A minibinder against a ParB/Sulfiredoxin domain-containing protein

The starting design is a helical minibinder of 93 residues. Its target is a ParB/Sulfiredoxin domain-containing protein from Bacteroidota, and the sequence used may be one domain of the full protein.

Target sequence: MKLQKANSEIFEKRINYYKEKSLTELQSIIPKWAYDSNSDRILDTTLHPSAEEYFIFLVETKKLIQISELHEVNPDILFTGDKLNDGRVATILHRWDNNQFIDPPTVEIFDRDKSKLCFSDGRHRSKTNYLLGHKKMPIAIHRTQIKNISKLLELTPV

Starting design: RRLRAALDVEGFNLSDEQRELLSRVIDRFQGRATLKDIKPALLEFLEKLKETAPPELRSAIDFFIEQVEHAKNKYGLRENFQDVIDFLFEHFR

This is the structural model for those sequences.
Amino acid sequence: MKLQKANSEIFEKRINYYKEKSLTELQSIIPKWAYDSNSDRILDTTLHPSAEEYFIFLVETKKLIQISELHEVNPDILFTGDKLNDGRVATILHRWDNNQFIDPPTVEIFDRDKSKLCFSDGRHRSKTNYLLGHKKMPIAIHRTQIKNISKLLELTPV
Amino acid sequence: RRLRAALDVEGFNLSDEQRELLSRVIDRFQGRATLKDIKPALLEFLEKLKETAPPELRSAIDFFIEQVEHAKNKYGLRENFQDVIDFLFEHFR
Repeated sequence: MKLQKANSEIFEKRINYYKEKSLTELQSIIPKWAYDSNSDRILDTTLHPSAEEYFIFLVETKKLIQISELHEVNPDILFTGDKLNDGRVATILHRWDNNQFIDPPTVEIFDRDKSKLCFSDGRHRSKTNYLLGHKKMPIAIHRTQIKNISKLLELTPV
Repeated sequence: RRLRAALDVEGFNLSDEQRELLSRVIDRFQGRATLKDIKPALLEFLEKLKETAPPELRSAIDFFIEQVEHAKNKYGLRENFQDVIDFLFEHFR
């Protein structure tokens, strides 16, 4: 059986729905982040050992994108035509459009270039927040990296 | 403010075997396991999930299997697993 036929009904419908919206309509979708008492809608899905060693900070979205290694994720284009990108973006938009919360991205110092950050999770939701024009967003940082990351990015405790 | 508590696998509508496999994947991500150790565990979970999944969900699971098979590093694999977790919240609650 060909795997290319997989997922077409669920993800294609969702992708098409959000691709049809104007940029203005997409920008009216308000990000909802799960990082406090609002978690009854979004379960914490962290895969990090000792999740309680991670702290949440508000950061400037543009600066986060500028100093992060995003690899193949294009921060300037929301829907690229790639099914993986478009499915993830559409699912993020769907969840926010339906008042569901999404976990803060998790970031760390990029080991190949200590002047940069990288994501252990959250590249697509970060670029979506950026392209929707929202100036601030939360990120989660392991307590041992807070000092070093604070040298690269202003961290506001929440 | 701290990241919230870990994922509760007991809340998903899964068989005991599927739940045990999911817990194994989570444990490997949280440990010192590498791509070579995590990927087979995640593939095993997805194959077992597909065996009992409604027909309309099987194509989505096949897409996840394809993405997991093509993952090149632990970070990409983690992103694929997050997609799977979101799918479980949507369809297996």

All structures and outcomes here come from computational prediction, and real binding may differ.

The binder meets the target in three main regions. At its N-terminal end, R1, R2 and L3 lie along target residues Y54 to I56, with hydrogen bonds between the two backbones. On helix 4, A60, F63 and F64 gather around the target's F11, while F63 and Q67 reach its L84. Helix 5 faces a group of target arginines: binder E79 forms salt bridges with R88 and R123, D83 with R88, D86 with R95, and E90 with R14. Nearby, the target's loop residue L47 rests against binder F29, Q30 and F81.

Each mutant is built on the current lead, meaning the best design so far, and is compared with it. The starting design is the first lead.

Mutant 1. Changing Q to A at position 30 and N to Y at position 80 gives a design that ranks far worse. In the lead, Q30 on helix 2 leans against the target's L47, and N80 on helix 5 makes a hydrogen bond to the target's R88. Alanine offers less surface, and tyrosine puts a large ring where a small amide was. The mutant cannot be placed reliably on the target, so its contacts are unknown, and either substitution or both could be responsible.

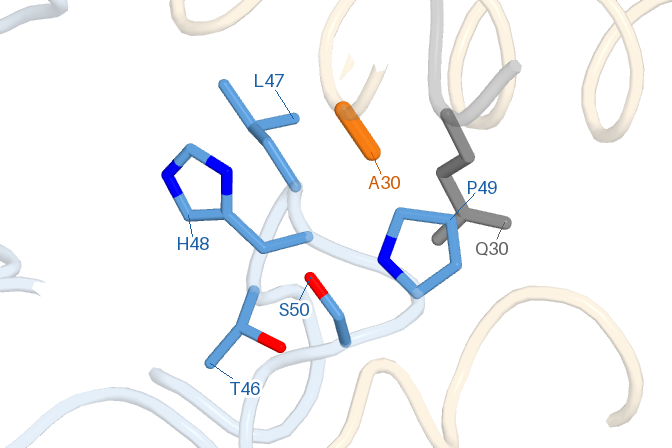
Q to A at position 30 near target residues T46 to S50, with the old side chain in gray, the new one in orange and the target's residues in blue. Each close-up shows one of several predicted models, with close polar atoms joined by dashes; the text counts only contacts that most of the models share.

Mutant 2. The substitution E to A at position 66, on helix 4, is predicted to be deleterious. Both side chains only graze the target's L3, and the one contact lost is elsewhere, between binder R1 and target Y35. These contacts do not explain the result well.

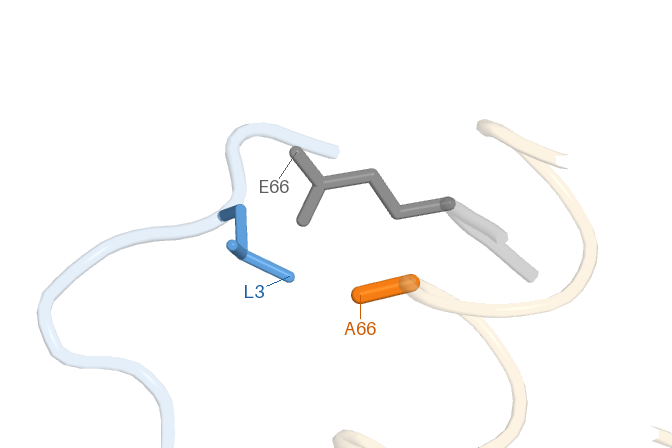
E to A at position 66, beside the target's L3.

Mutant 3. With E to L at position 90, the design is far inferior by the score. E90, near the end of helix 5, forms a salt bridge with the target's R14. Leucine is of broadly similar size but has no charge and no side-chain hydrogen-bond acceptor. The prediction no longer settles on a dependable binding arrangement, which suggests that this charge pair helps locate the helix.

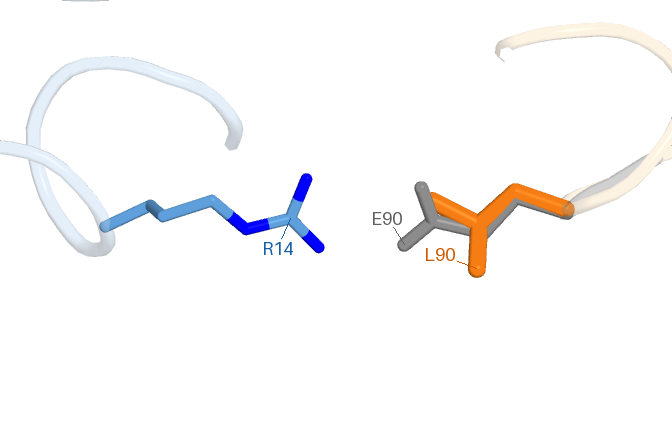
E to L at position 90 near the target's R14, with the mutant laid onto the earlier design's pose.

Mutant 4. This mutant combines L to F at position 3 with E to K at position 79, and it ranks far worse. Binder L3 sits against the target's T46 and Y54, while E79 pairs with the target's R88 and R123. Lysine would bring a positive charge to those arginines, so repulsion is a plausible cause. However, the mutant's position on the target is too uncertain to inspect, and the larger ring at position 3 may also contribute.

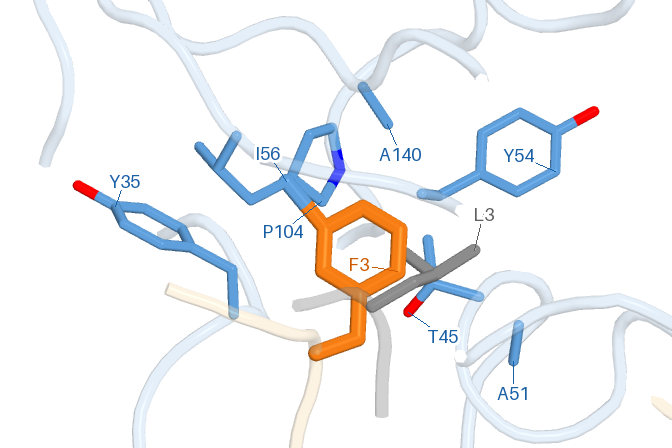
L to F at position 3, with target residues including Y35, T45, Y54, I56 and P104.

Mutant 5. Together, S to G at position 59 and Y to N at position 75 are predicted to be beneficial. S59, on helix 4, makes a hydrogen bond to the backbone of the target's N7, whereas glycine just brushes the loop from A6 to S8. Y75, on helix 5, hydrogen-bonds to the target's E108 and lies against S120, whereas asparagine only skims F119 and S120. The gain thus comes despite lost hydrogen bonds. Smaller side chains may let the helices settle more comfortably, though neither substitution can be credited alone. Both carry forward, and this mutant becomes the current lead.

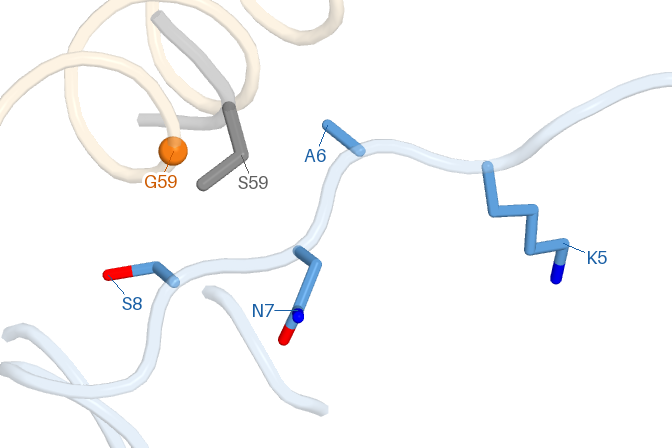
S to G at position 59, next to target residues K5, A6, N7 and S8.

Mutant 6. The pair T to S at position 52 and I to V at position 85 is predicted to be neutral. Each removes a single carbon. Position 52, on helix 3, has no lasting contact with the target in either form, and valine on helix 5 still reaches the target's L43 as isoleucine does. With the interface so little altered, a similar ranking makes sense. Neither substitution is kept.

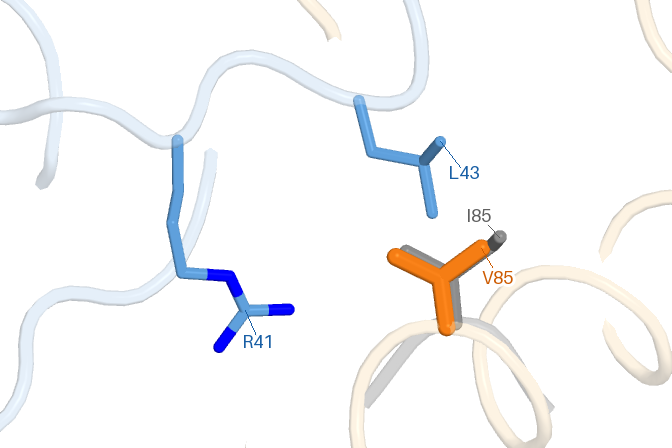
I to V at position 85, near the target's R41 and L43.

Mutant 7. After E to F at position 56 and D to E at position 86, the design ranks about the same. The new ring on helix 4 is no more engaged with the target's I10 than the glutamate it replaces. At position 86, the longer acid preserves the lead's salt bridges with target R41 and R95 and adds some packing against R95. That site seems to accept either acid, perhaps because flexible arginines can adjust. The lead stays as it is.

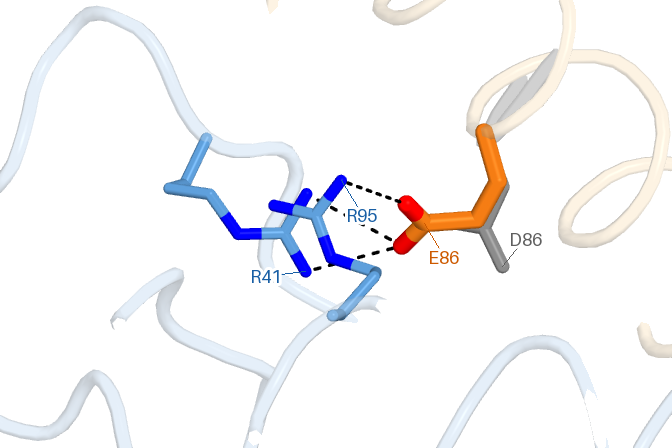
D to E at position 86, with the target's R41 and R95.

Mutant 8. Introducing G to H at position 59 and E to S at position 90 makes the design far inferior by the score. No trustworthy placement on the target emerges. Histidine could crowd the target loop from A6 to S8, and serine cannot replace the salt bridge to target R14. Since removing that acid alone has a similar effect in mutant 3, the result says little about histidine.

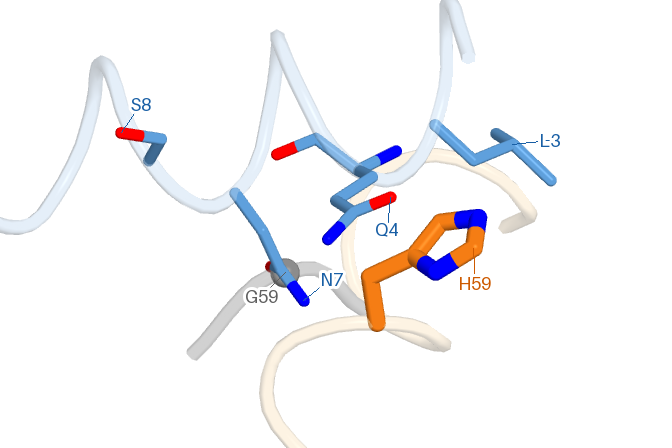
G to H at position 59, near the target's L3, Q4, N7 and S8.

Mutant 9. On its own, E to F at position 90 is predicted to be strongly deleterious. Here the new contacts can be seen: the ring lies against the target's R14 and H94, and the salt bridge is gone. Binder D86 also gains contact with target T91, while binder R4 loses target I42. Leucine, serine and phenylalanine differ widely in shape but all lack a negative charge. The simplest inference is that packing against R14 cannot make up for losing the charge pair.

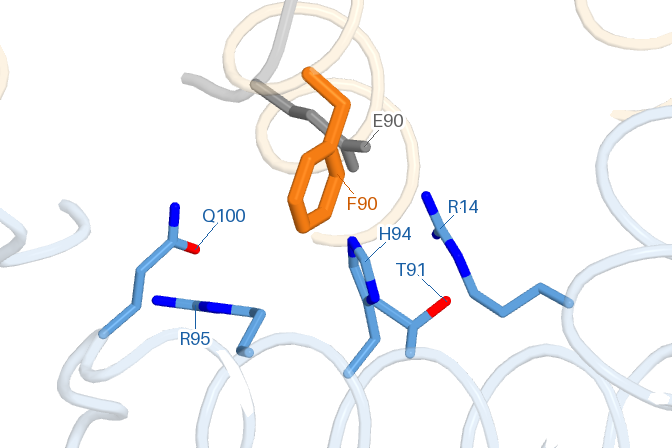
E to F at position 90, among the target's R14, T91, H94, R95 and Q100.

Mutant 10. With R to F at position 1 and R to I at position 2, the design ranks worse. In the lead, R1 contacts the target's Y35 and V158, forms a salt bridge with D36, and hydrogen-bonds to the backbones of Y35 and I56. R2 rests on target F55. Afterwards, F1 merely grazes V158 and I2 has no stable partner. Binder L3 also loses its backbone bond to target Y54, and R4 its contact with I42. The hydrophobic replacements find little to grip, but the contacts do not show which substitution or which loss matters.

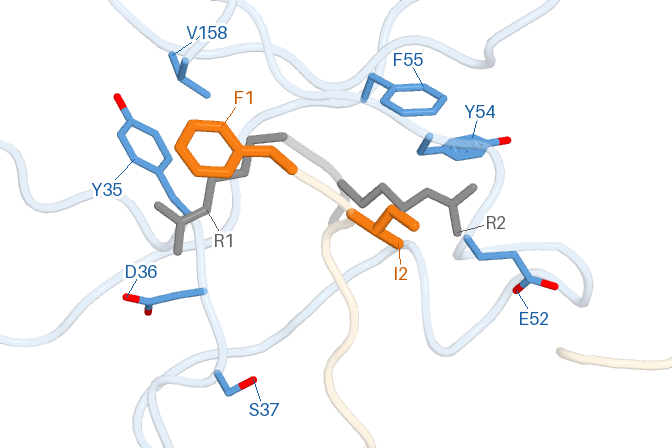
R to F at position 1 and R to I at position 2, with target residues including Y35, D36, Y54, F55 and V158.

Mutant 11. The substitution D to E at position 83 ranks far worse. Aspartate both lies against the target's R88 and forms a salt bridge with it, while glutamate keeps only the packing. Binder F63, N75 and R78 gain contacts with target A6, F119 and S120 respectively, and R4 loses I42. The extra methylene probably carries the carboxylate out of position. The same exchange is tolerated at position 86, so how conservative a substitution is depends on its surroundings.

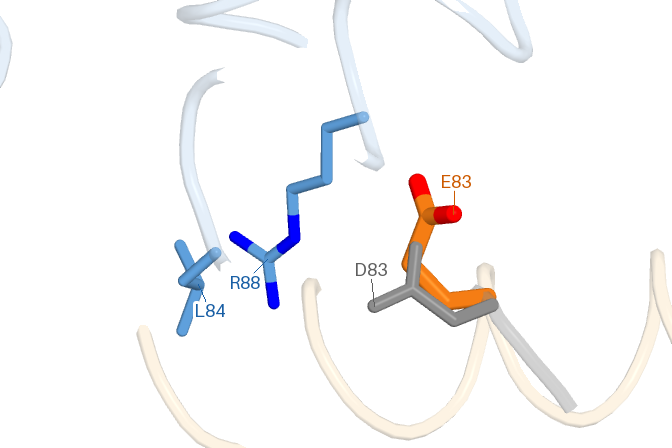
D to E at position 83, beside the target's L84 and R88.

Mutant 12. Changing R to L at position 78 yields a design that is inferior by the score. This helix 5 arginine lies across the target's L47 and H48, but leucine reaches only L47. Binder I26 gains contact with L47 too, and R4 again loses target I42. A long side chain with a polar tip seems to suit this loop better than a shorter hydrophobic one.

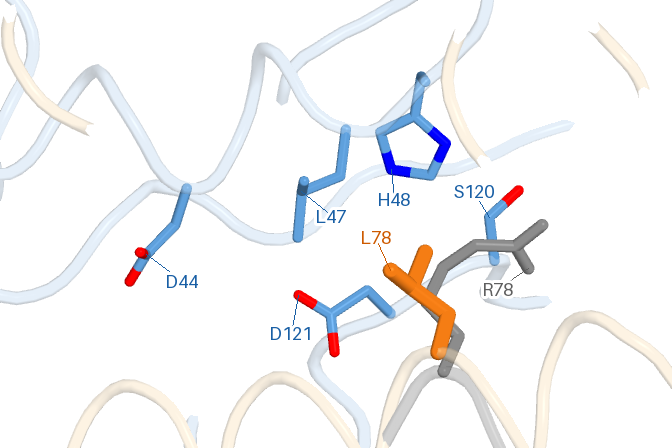
R to L at position 78, with the target's D44, L47, H48, S120 and D121.

Mutant 13. Combining A to N at position 6 with I to V at position 85 leaves the ranking essentially unchanged. On helix 1, position 6 trades a glancing contact with target T46 for one with D44. Valine at position 85 this time has no consistent contact with target L43. Both positions appear peripheral, and the substitutions are not carried forward.

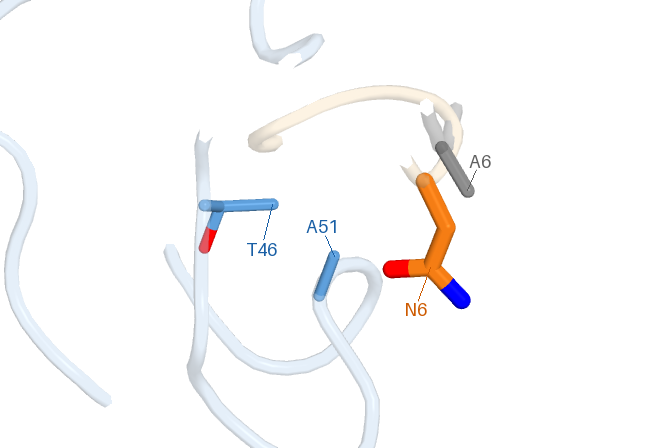
A to N at position 6, near the target's T46 and A51.

Mutant 14. With R to S at position 1, the design is superior by the score. Serine keeps none of the arginine's contacts with target Y35, D36, I56 and V158. Binder R2 also leaves target F55, and binder L3 leaves Y54. Meanwhile, Q82 on helix 5 gains a hydrogen bond to the target's R125. Releasing the N-terminal end may let the main helices sit better. Mutant 10 loses many of the same contacts and ranks worse, however, so release alone is not a full explanation. This mutant becomes the current lead, with S1 joining G59 and N75.

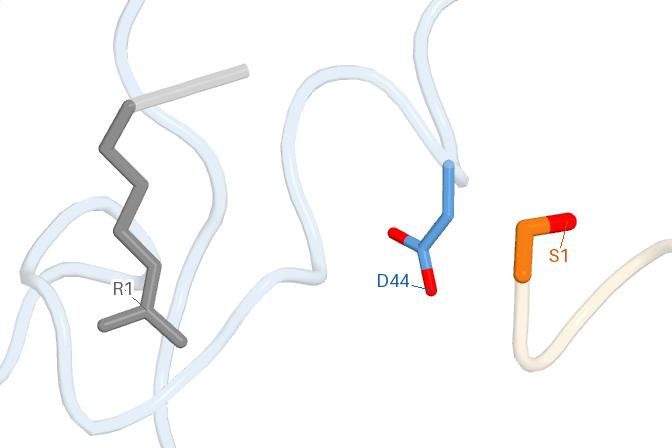
R to S at position 1 with the target's D44, the old binder being laid onto the new pose.

Mutant 15. The substitutions I to W at position 26 and N to D at position 80 are together predicted to be deleterious. Isoleucine on helix 2 hardly reaches the target's L47, whereas tryptophan spreads over L43, T46 and L47. Aspartate turns the hydrogen bond with target R88 into a salt bridge. Both look attractive locally, but binder Q82 loses its bond to target R125. The bulky ring or the added charge may disturb the seating of helix 5, and their effects cannot be separated.

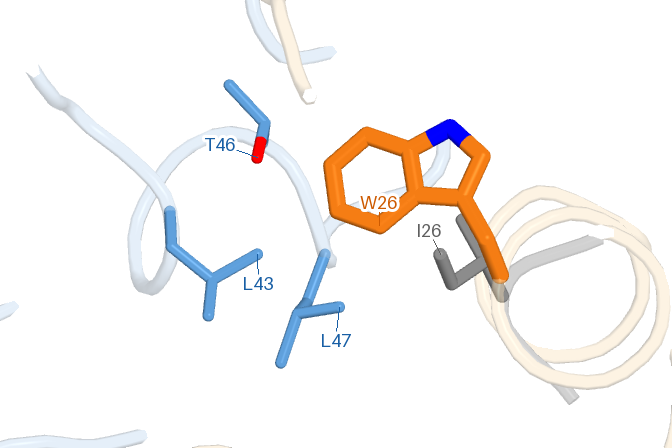
I to W at position 26, against the target's L43, T46 and L47.

Mutant 16. A design carrying L to P at position 57 and G to D at position 59 ranks worse. Proline gives up a faint contact with the target's I10, although binder E56 now rests there. Aspartate, like glycine, only skirts target A6 to S8. Further along, binder E66 loses a hydrogen bond that it makes in the lead to the backbone of target K5. Proline may distort helix 4, since it lacks a backbone NH, but the aspartate could equally be at fault.

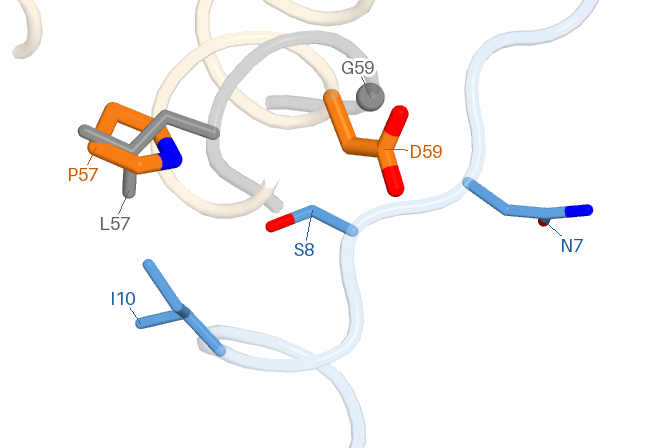
L to P at position 57 and G to D at position 59, near the target's N7, S8 and I10.

Mutant 17. The single substitution L to Y at position 3 is inferior by the score. In the current lead, this leucine makes only slight contact with target L47. Tyrosine nestles among target L43, T45, Y54, I56, P104 and A140 and hydrogen-bonds to the backbone of P104. The binder shifts, its S1 bonding to the backbones of target I56 and V158 and its R2 meeting target E52, while Q82 loses target R125. Anchoring this end seems to come at the expense of the fit along helix 5.

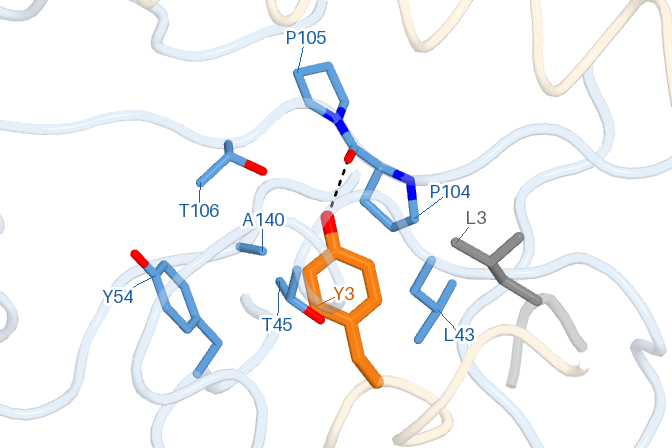
L to Y at position 3 among target residues including L43, T45, Y54, P104 and A140, with the old binder laid onto the new pose.

Mutant 18. Changing E to D at position 79 is predicted to be strongly deleterious. Glutamate spans to both R88 and R123 of the target, and with aspartate the prediction finds no convincing way to dock the binder. The charge is unchanged, so the likely problem is the shorter reach. Together with the lysine in mutant 4, this suggests that the site needs an acid of glutamate's length.

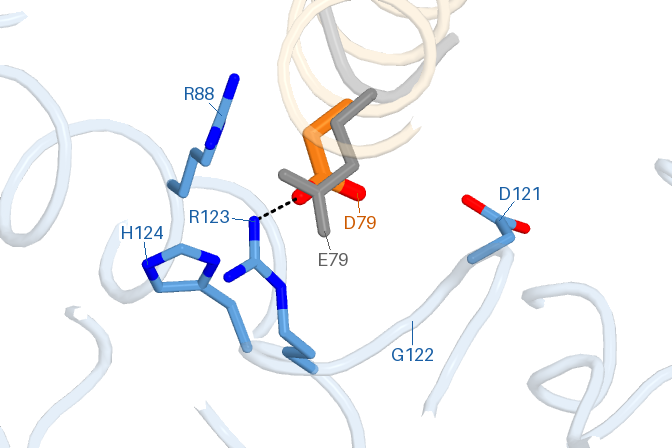
E to D at position 79, with the target's R88 and residues D121 to H124.

The best design overall is mutant 14, which carries R to S at position 1, S to G at position 59 and Y to N at position 75. It ranks far better than the starting design, and its interface is predicted with confidence.

Final design: SRLRAALDVEGFNLSDEQRELLSRVIDRFQGRATLKDIKPALLEFLEKLKETAPPELRGAIDFFIEQVEHAKNKNGLRENFQDVIDFLFEHFR

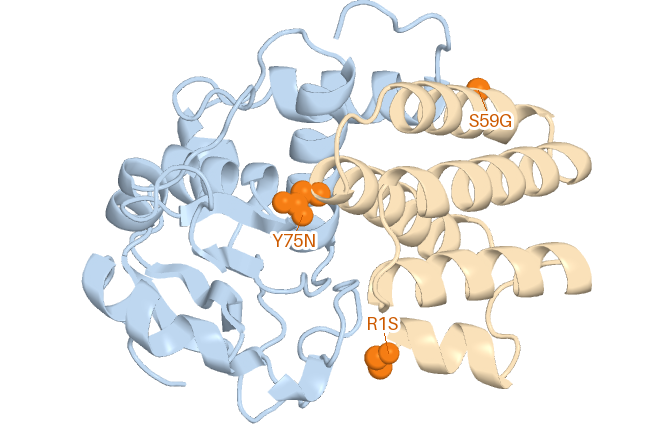
The final complex, with the target in pale blue, the binder in pale orange and the side chains that differ from the start as orange spheres.

Against this target, the predictions favor above all a helix whose acids are matched in charge and length to the target's arginines. That means glutamate at binder position 79 for R88 and R123, aspartate at 83 for R88, and glutamate at 90 for R14. Position 86, facing R95, appears to accept either acid. Around these, the favored design has N80 bonding to target R88, Q82 bonding to D121 and R125, and a long R78 reaching L47, H48 and the backbone of S120.

Hydrophobic contacts support this polar face. Binder A60, F63 and F64 cover target F11, F63 and Q67 meet L84, and F29, Q30 and F81 surround L47, although none of these is tested alone. Binder E66 is worth keeping, and in the final model it bonds to the backbone of target K5 and A6. The predictions also favor serine at position 1 and the smaller pair G59 and N75.

They argue against removing the acid at position 90, changing its length at 79 or 83, or placing leucine at 78. They also give no support to adding bulky rings at positions 3 or 26 simply to gain contact, since those mutants touch more of the target locally yet rank worse.